Designing a minibinder against guanylate kinase

The target is guanylate kinase from Clostridia: MSGGKLVLFSGPSGVGKDTLLELLAKLRPQLQRSVSLTTRKPRAGEVDGVDYFFVSPAQFQEMLQDGGVLEFAQYGDHMYGTPKKPVDMWLAAGKTVILKIEVQGAEKIKRLYPQALSVFILPPSMEVLEKRLRDRGTENAAELEKRLEIAREEMRKSVSYDYRIVNDDLQRAAEEFLSILDAAETT

The starting binder is: EEEEDLEKMSLKELFKKLKELAEEVEDEEIKEALIEFIKISEEEGKIEGKSAKEYQQLQKRLFFLFSVNSSGIEEEAEEVIIVIMIRLQ

Predicted complex (target, then binder):
Amino acid sequence: MSGGKLVLFSGPSGVGKDTLLELLAKLRPQLQRSVSLTTRKPRAGEVDGVDYFFVSPAQFQEMLQDGGVLEFAQYGDHMYGTPKKPVDMWLAAGKTVILKIEVQGAEKIKRLYPQALSVFILPPSMEVLEKRLRDRGTENAAELEKRLEIAREEMRKSVSYDYRIVNDDLQRAAEEFLSILDAAETT
Amino acid sequence: EEEEDLEKMSLKELFKKLKELAEEVEDEEIKEALIEFIKISEEEGKIEGKSAKEYQQLQKRLFFLFSVNSSGIEEEAEEVIIVIMIRLQ
């Protein structure tokens, strides 16, 4: 396959998405990770262009109207989105671009880029996912059960993804991911 | 047209063209990012380790700036950049 490849990367909270992406970046430094737009203000320690592109609501709206945002969502009073130009320029230059995205956003992007590869990261079991969520956050039983139900729904929707990878062992899952990328680059 | 000409140009000629386009860019932030892209890219050959991360970060910034204000001269620069990046792979 000549040219670049857009990779849509999803999975439930607690599955280890960020840890897996960090390992992939070490194993394959040429992978490009898209940086999202946000209209919220930076928090302490966040860096513009690294954590997010921090833009004003007016700038976000202007980009939307010009077709410069691939997908967007509102959370509270703030907008989040994926800037189109960096993705398109990397793809035109033959790069593999990874977009960490929720299922609904992935559906929108897949319509715009039908040849994009979609990869969903699954936990080894719901028991493992529950433990990771309990270890990370507030232990309110109702809140935990709500998070788990959201994860179950996301995993049911994963059937529409091109690939599903179980994050049972970080190194193995990363190697499986790279194998998928290598296979997509042949032809 | 310009696409055909770019593919026939050497890396030296491509950088010269991008430098000329950078001088015509009115937005100072875009101009500065272009000049830095040219400088780092001209160190061609070995963009590895820390340099690779710096190069990727610069690309993210430059391409984002094109997202905000991309017309005329900036679009022409984008085409030249894409060819340069392909050559440097």

All structures and outcomes here are computed predictions, plausible but untested by experiment.

1. I38L/F63M/I81V is strongly disfavored by the calculation relative to the starting design, which serves as the reference. In that design, binder Phe63 on helix 3 rests against target Pro86, Met89 and Trp90, and binder Ile81 on helix 4 also meets Met89. Binder Ile38, on helix 2, has no stable contact with the target. The variant cannot be placed reliably. Losing an aromatic ring from a hydrophobic patch is a plausible cause, but the three mutations cannot be judged separately.

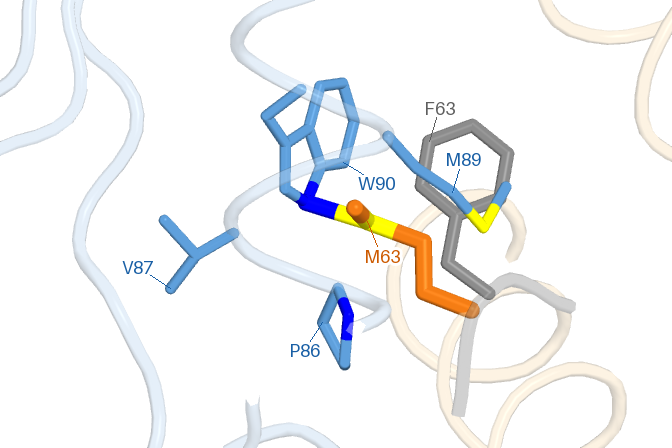
Binder mutation F63M beside target Pro86, Met89 and Trp90, with the old side chain in gray, the new one in orange and target residues in blue. Dashes in these pictures mark polar contacts in a single prediction; the text goes by what most predictions agree on, which may be fewer bonds.

2. F64K is expected to hurt badly. Binder Phe64, on helix 3, sits among target Leu37, Phe53, Val55 and Met63, and with lysine there no dependable complex emerges. The likely reason is that a flexible, charged side chain is a poor substitute for a flat ring in such nonpolar surroundings.

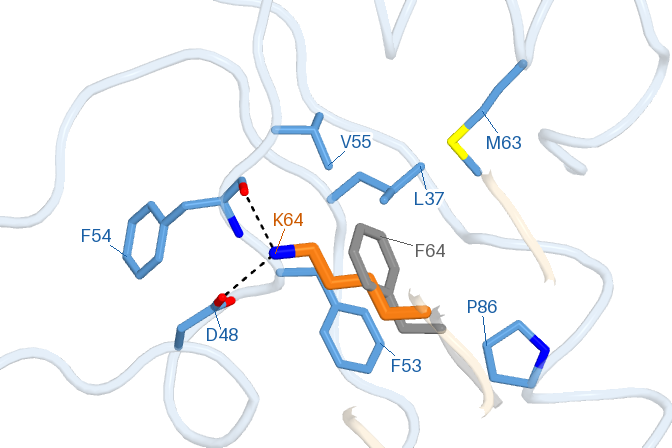
Binder mutation F64K with target residues including Leu37, Phe53, Val55 and Met63.

3. The calculation strongly disfavors I82M. Binder Ile82, on helix 4, lies against target Ala92 and Ala93. Methionine keeps both contacts and also reaches target Met89, while binder Ile81 loses its contact with Met89 and binder Ser67 gains one with target Lys85. These modest shifts do not explain so large a penalty.

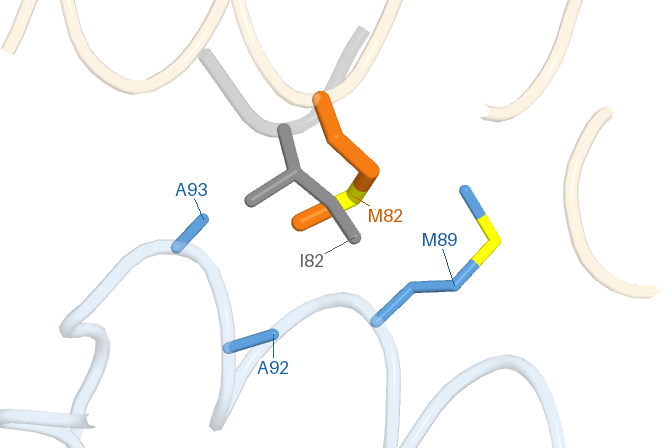
Binder mutation I82M beside target Met89, Ala92 and Ala93.

4. Q56T/F63I/I82M is expected to hurt greatly. In the reference, binder Gln56 on helix 3 hydrogen-bonds to the backbone of target Pro29 and leans on target Gln32. The variant shortens this side chain, removes the ring of binder Phe63, and has no reliable binding mode. Since I82M is already costly alone, the result says little about the other two mutations.

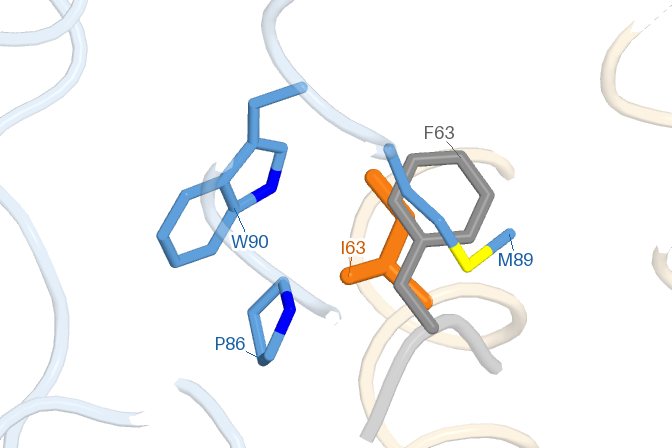
Binder mutation F63I beside target Pro86, Met89 and Trp90.

5. F63G/S67D/E78S is disfavored by the calculation. In the reference, binder Glu78 on helix 4 forms a salt bridge with target Lys85 and touches target Met89, while binder Ser67 on helix 3 only grazes the surface. The variant docks differently: its Gly63 makes a backbone-to-backbone hydrogen bond with target Val159, its Ser78 contacts the same residue, and its Asp67 brushes target Ser160. Removing both the Phe63 ring and the salt bridge may leave too little to hold the original arrangement.

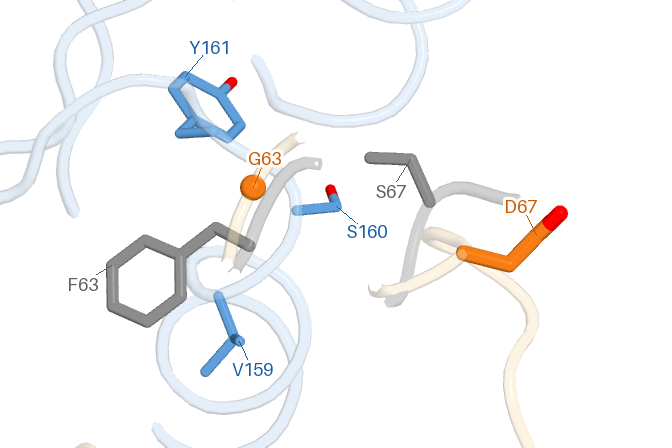
Binder mutations F63G/S67D near target Val159, Ser160 and Tyr161, with the old binder laid onto the new pose.

6. F64Y is expected to hurt. Tyrosine retains the contacts with target Leu37, Phe53 and Met63 but loses the one with Val55. The penalty is smaller than for lysine, which suggests that the ring supplies much of what this patch needs, while the added hydroxyl is hard to accommodate.

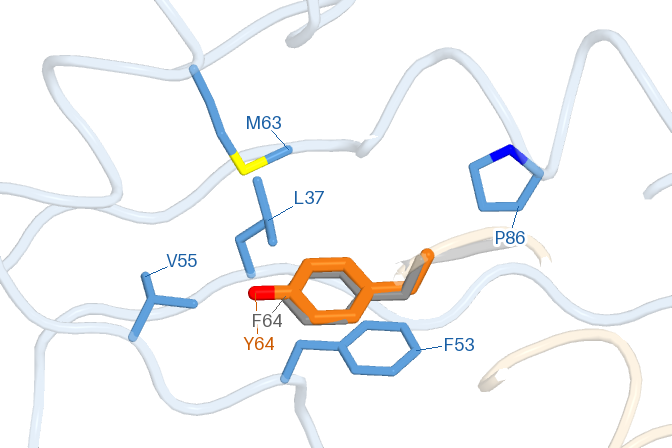
Binder mutation F64Y among target Leu37, Phe53, Val55 and Met63.

7. D5E/I40M/M85L makes little difference to the calculation and is not carried forward. Binder positions 5, in a loop, and 40, on helix 2, have no persistent target contact before or after. On helix 4, leucine touches target Ala93 just as binder Met85 does, so this position appears to tolerate another nonpolar side chain of similar size.

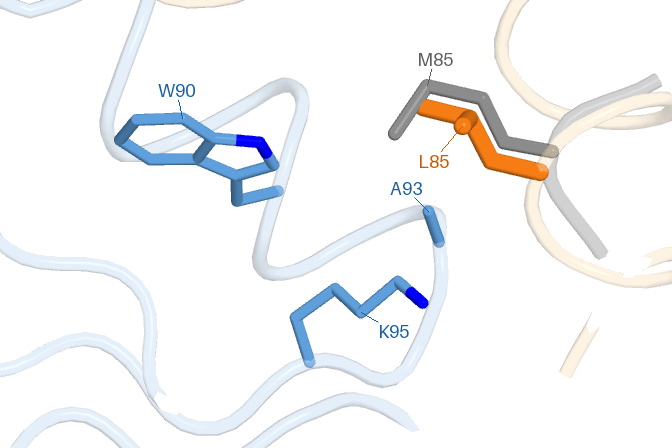
Binder mutation M85L beside target Trp90, Ala93 and Lys95.

8. The calculation disfavors Q59V. Binder Gln59, on helix 3, both lies against target Trp90 and hydrogen-bonds to it. Valine keeps the packing, but its side chain cannot form the bond. Elsewhere, binder Ile82 gains target Met89 and binder Met85 gains target Trp90, while binder Lys60 and Ile81 lose target Val35 and Met89, respectively. The missing hydrogen bond is a reasonable explanation, though the rearranged packing may contribute.

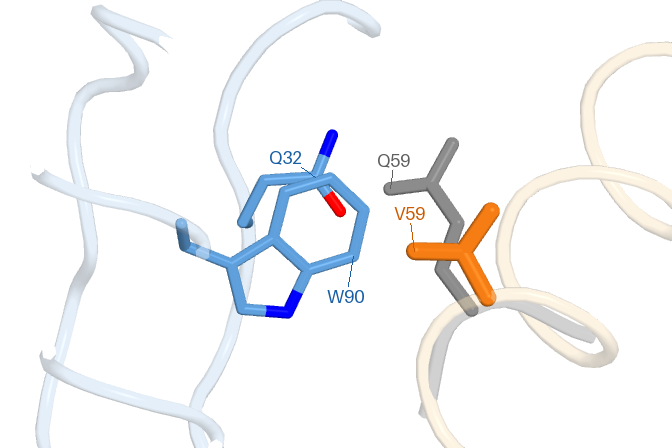
Binder mutation Q59V beside target Gln32 and Trp90.

9. F63Y is heavily disfavored by the calculation. Tyrosine still covers target Pro86, Met89 and Trp90, but the hydrogen bond from binder Gln59 to Trp90 disappears. The extra hydroxyl may disturb the local fit, showing how a conservative mutation can keep its own contacts yet cost a neighbor one. Q59V loses the same bond with less harm, so this is probably only part of the cause.

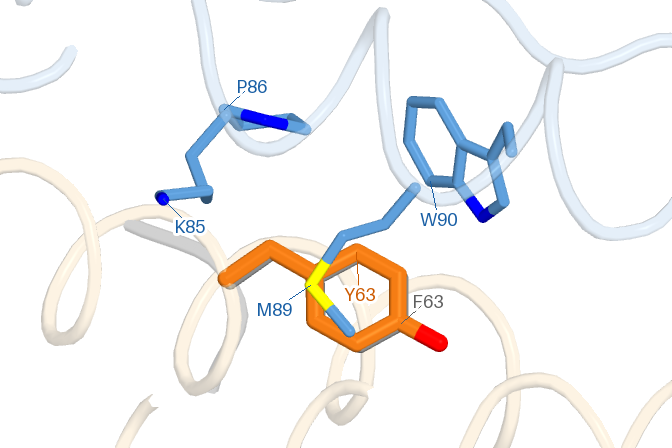
Binder mutation F63Y beside target Lys85, Pro86, Met89 and Trp90.

10. Q57N/F66G/E78R is expected to hurt severely. On helix 3 of the reference, Gln57 only skims target Val50, whereas Phe66 joins binder Glu78 against target Lys85 and Met89. The variant yields no trustworthy complex. Arginine would put a positive charge beside the target lysine, and glycine both removes a ring and tends to destabilize helices, so either could be responsible.

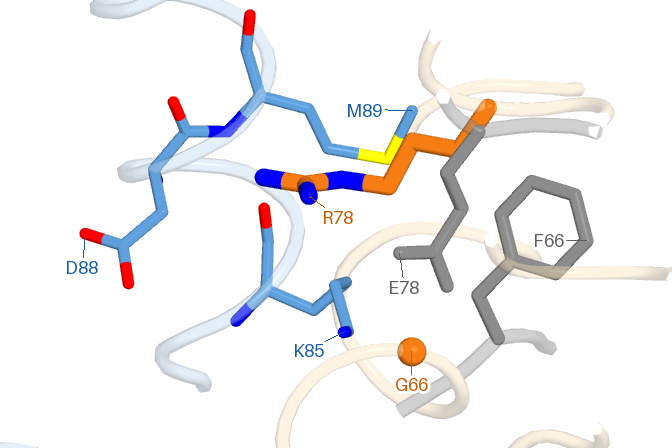
Binder mutations F66G/E78R near target Lys85, Asp88 and Met89, with the variant laid onto the earlier design's pose.

11. M85Y is strongly disfavored by the calculation. Binder Met85 contacts target Ala93 in the reference, and with tyrosine the binder's placement becomes uncertain. Given that leucine appears tolerated here, a rigid ring with a polar tip is probably too bulky or otherwise ill suited to the space.

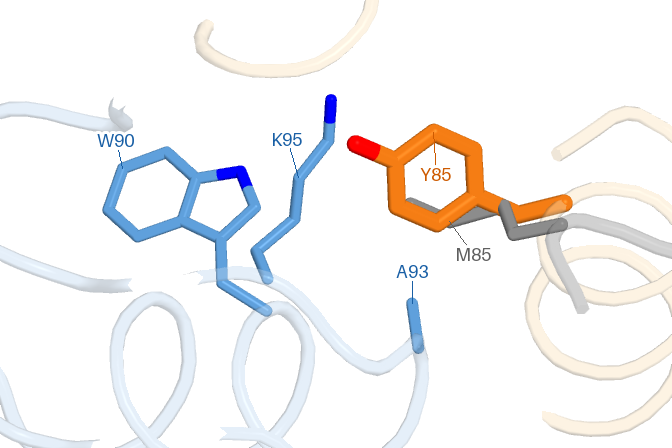
Binder mutation M85Y beside target Trp90, Ala93 and Lys95.

12. E78K/I86V/Q89N is expected to hurt a great deal. In the reference, binder Ile86 on helix 4 touches target Ala93, and the binder's terminal Gln89 hydrogen-bonds to that alanine's backbone and rests on target Lys95. The variant shortens both side chains, reverses the charge facing target Lys85, and cannot be docked with confidence. Charge repulsion is a plausible contributor, but it is not isolated.

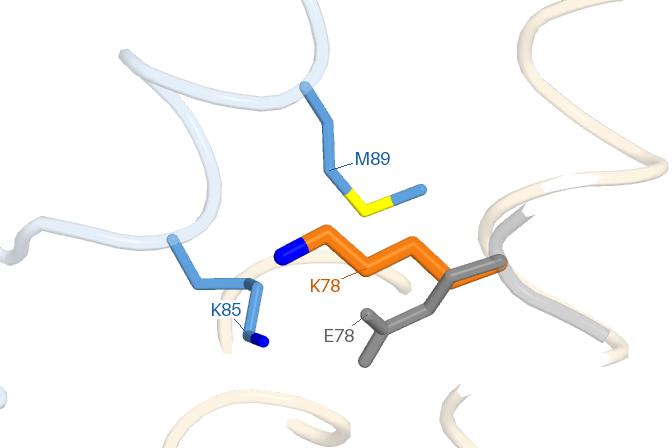
Binder mutation E78K near target Lys85 and Met89, with the variant laid onto the earlier design's pose.

13. The calculation sharply disfavors Q59S/R61Q/E78M. Binder Arg61, on helix 3, makes only glancing contact with target Asp48 and Phe53, while binder Gln59 and Glu78 make polar interactions with target Trp90 and Lys85. No reliable arrangement is found for the variant. Serine may be too short to reach the tryptophan, and methionine cannot form a salt bridge, although the share of each mutation is unknown.

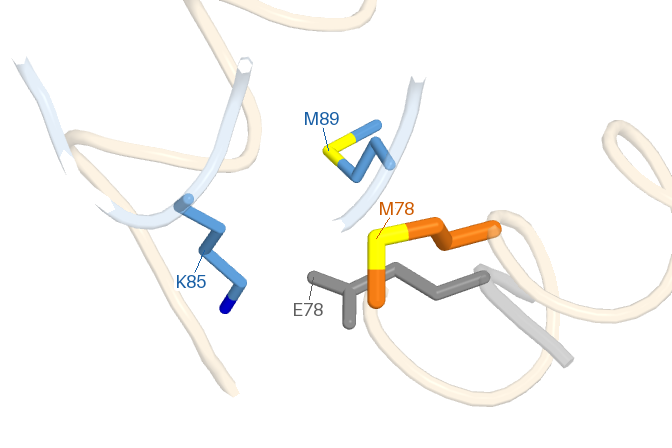
Binder mutation E78M beside target Lys85 and Met89.

14. K60R is favored by the calculation and becomes the reference. Binder Lys60, on helix 3, lies against target Val35 and Trp90. Arginine preserves those contacts, adds target Phe53, and hydrogen-bonds to the backbones of target Arg33 and Gly49. Binder Gln56 also comes into contact with target Trp90, and binder Ser67 with target Lys85. The charge is unchanged, so the gain probably comes from the guanidinium group, which can donate hydrogen bonds in several directions while offering a flat face for packing.

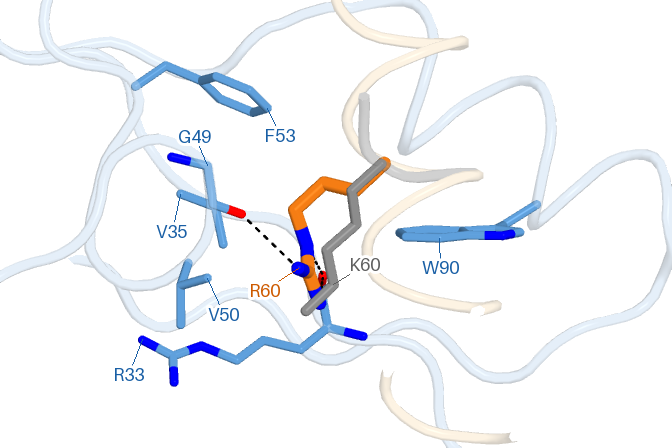
Binder mutation K60R among target Arg33, Val35, Gly49, Phe53 and Trp90.

15. I30T/Q56N/I86R, added to K60R, is expected to help, and this variant becomes the reference. Before the change, binder Gln56 hydrogen-bonds to target Gln32 and the backbones of target Leu31 and Arg33. The shorter asparagine keeps the bond and packing with Gln32, trades the backbone bonds for one to target Pro29, and leaves target Trp90. Binder Arg86 retains isoleucine's contact with target Ala93 and adds a hydrogen bond to the backbone of target Ala92, while binder Met85 now reaches target Lys95. Binder position 30, on helix 2, has no lasting target contact either way. Arginine's nonpolar stem and polar tip may suit this edge of the site, but the credit belongs to the three mutations together.

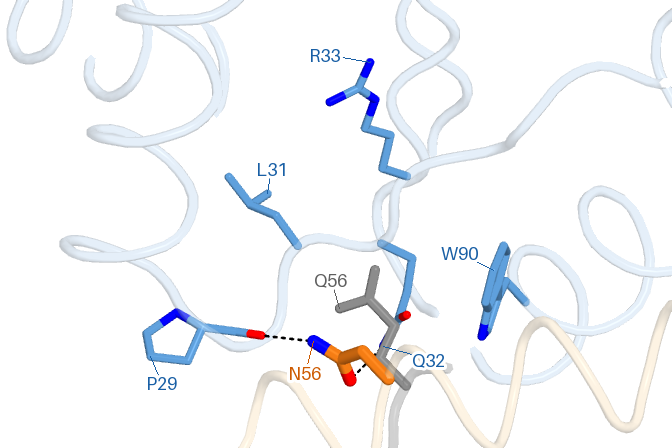
Binder mutation Q56N beside target Pro29, Leu31, Gln32, Arg33 and Trp90.

16. E28K/F63H/F66I is strongly disfavored by the calculation, so the reference stands. Histidine keeps phenylalanine's contacts with target Pro86, Met89 and Trp90, but binder Ile66 loses the contact that Phe66 makes with Met89. Binder Met85 parts from target Lys95, binder Gln57 gains target Val50, and binder position 28 on helix 2 remains without a stable contact. A smaller, more polar ring at 63 and a shorter side chain at 66 probably cover the hydrophobic surface less well, though neither is tested alone.

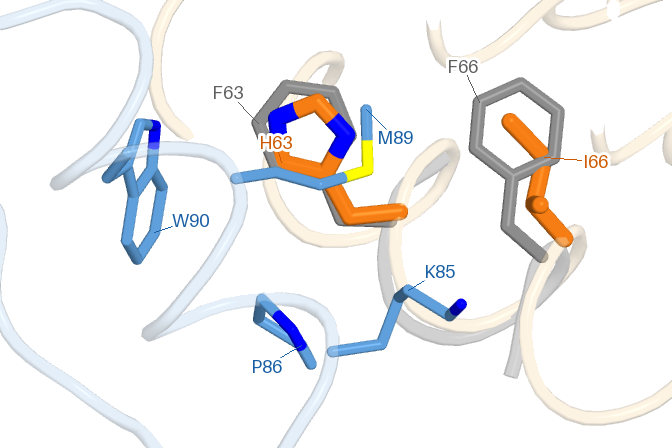
Binder mutations F63H/F66I beside target Lys85, Pro86, Met89 and Trp90.

The best design overall is variant 15, which carries I30T/Q56N/K60R/I86R. The calculation strongly favors it over the starting binder and predicts its interface with confidence.

Its sequence is: EEEEDLEKMSLKELFKKLKELAEEVEDEETKEALIEFIKISEEEGKIEGKSAKEYNQLQRRLFFLFSVNSSGIEEEAEEVIIVIMRRLQ

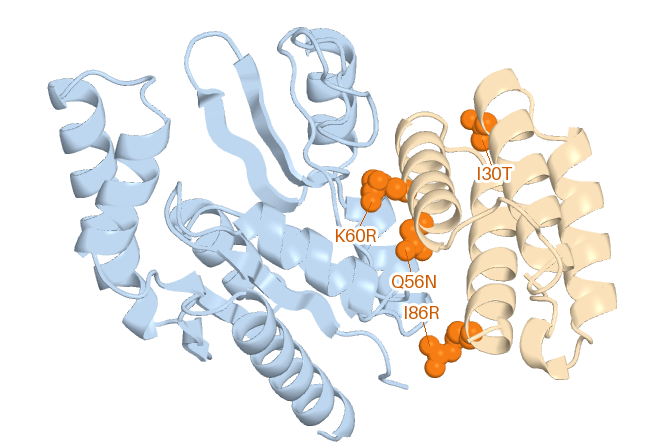
The whole final complex, with the target in pale blue, the binder in pale orange and the side chains of I30T/Q56N/K60R/I86R as orange spheres.

For this target, the predictions favor a hydrophobic center on binder helix 3. Phe63 covers target Pro86, Met89 and Trp90, and Phe64 meets target Leu37, Phe53, Val55 and Met63. Even tyrosine is disfavored at both positions. Binder Phe66, Ile81 and Ile82 extend the packing around target Met89, and binder position 85 suits a medium-sized nonpolar residue such as methionine or leucine.

Around that center, the predictions favor polar side chains with specific partners. The clearest cases are binder Arg60, which reaches the target backbone, and binder Gln59, which bonds to target Trp90. Support for binder Asn56 and Arg86, and for an acidic residue at 78 opposite target Lys85, comes only from combined mutations. The changes to avoid are charge or added polarity at the two central phenylalanines, valine at 59, methionine at 82, tyrosine at 85 and, less certainly, removing or reversing the charge at 78.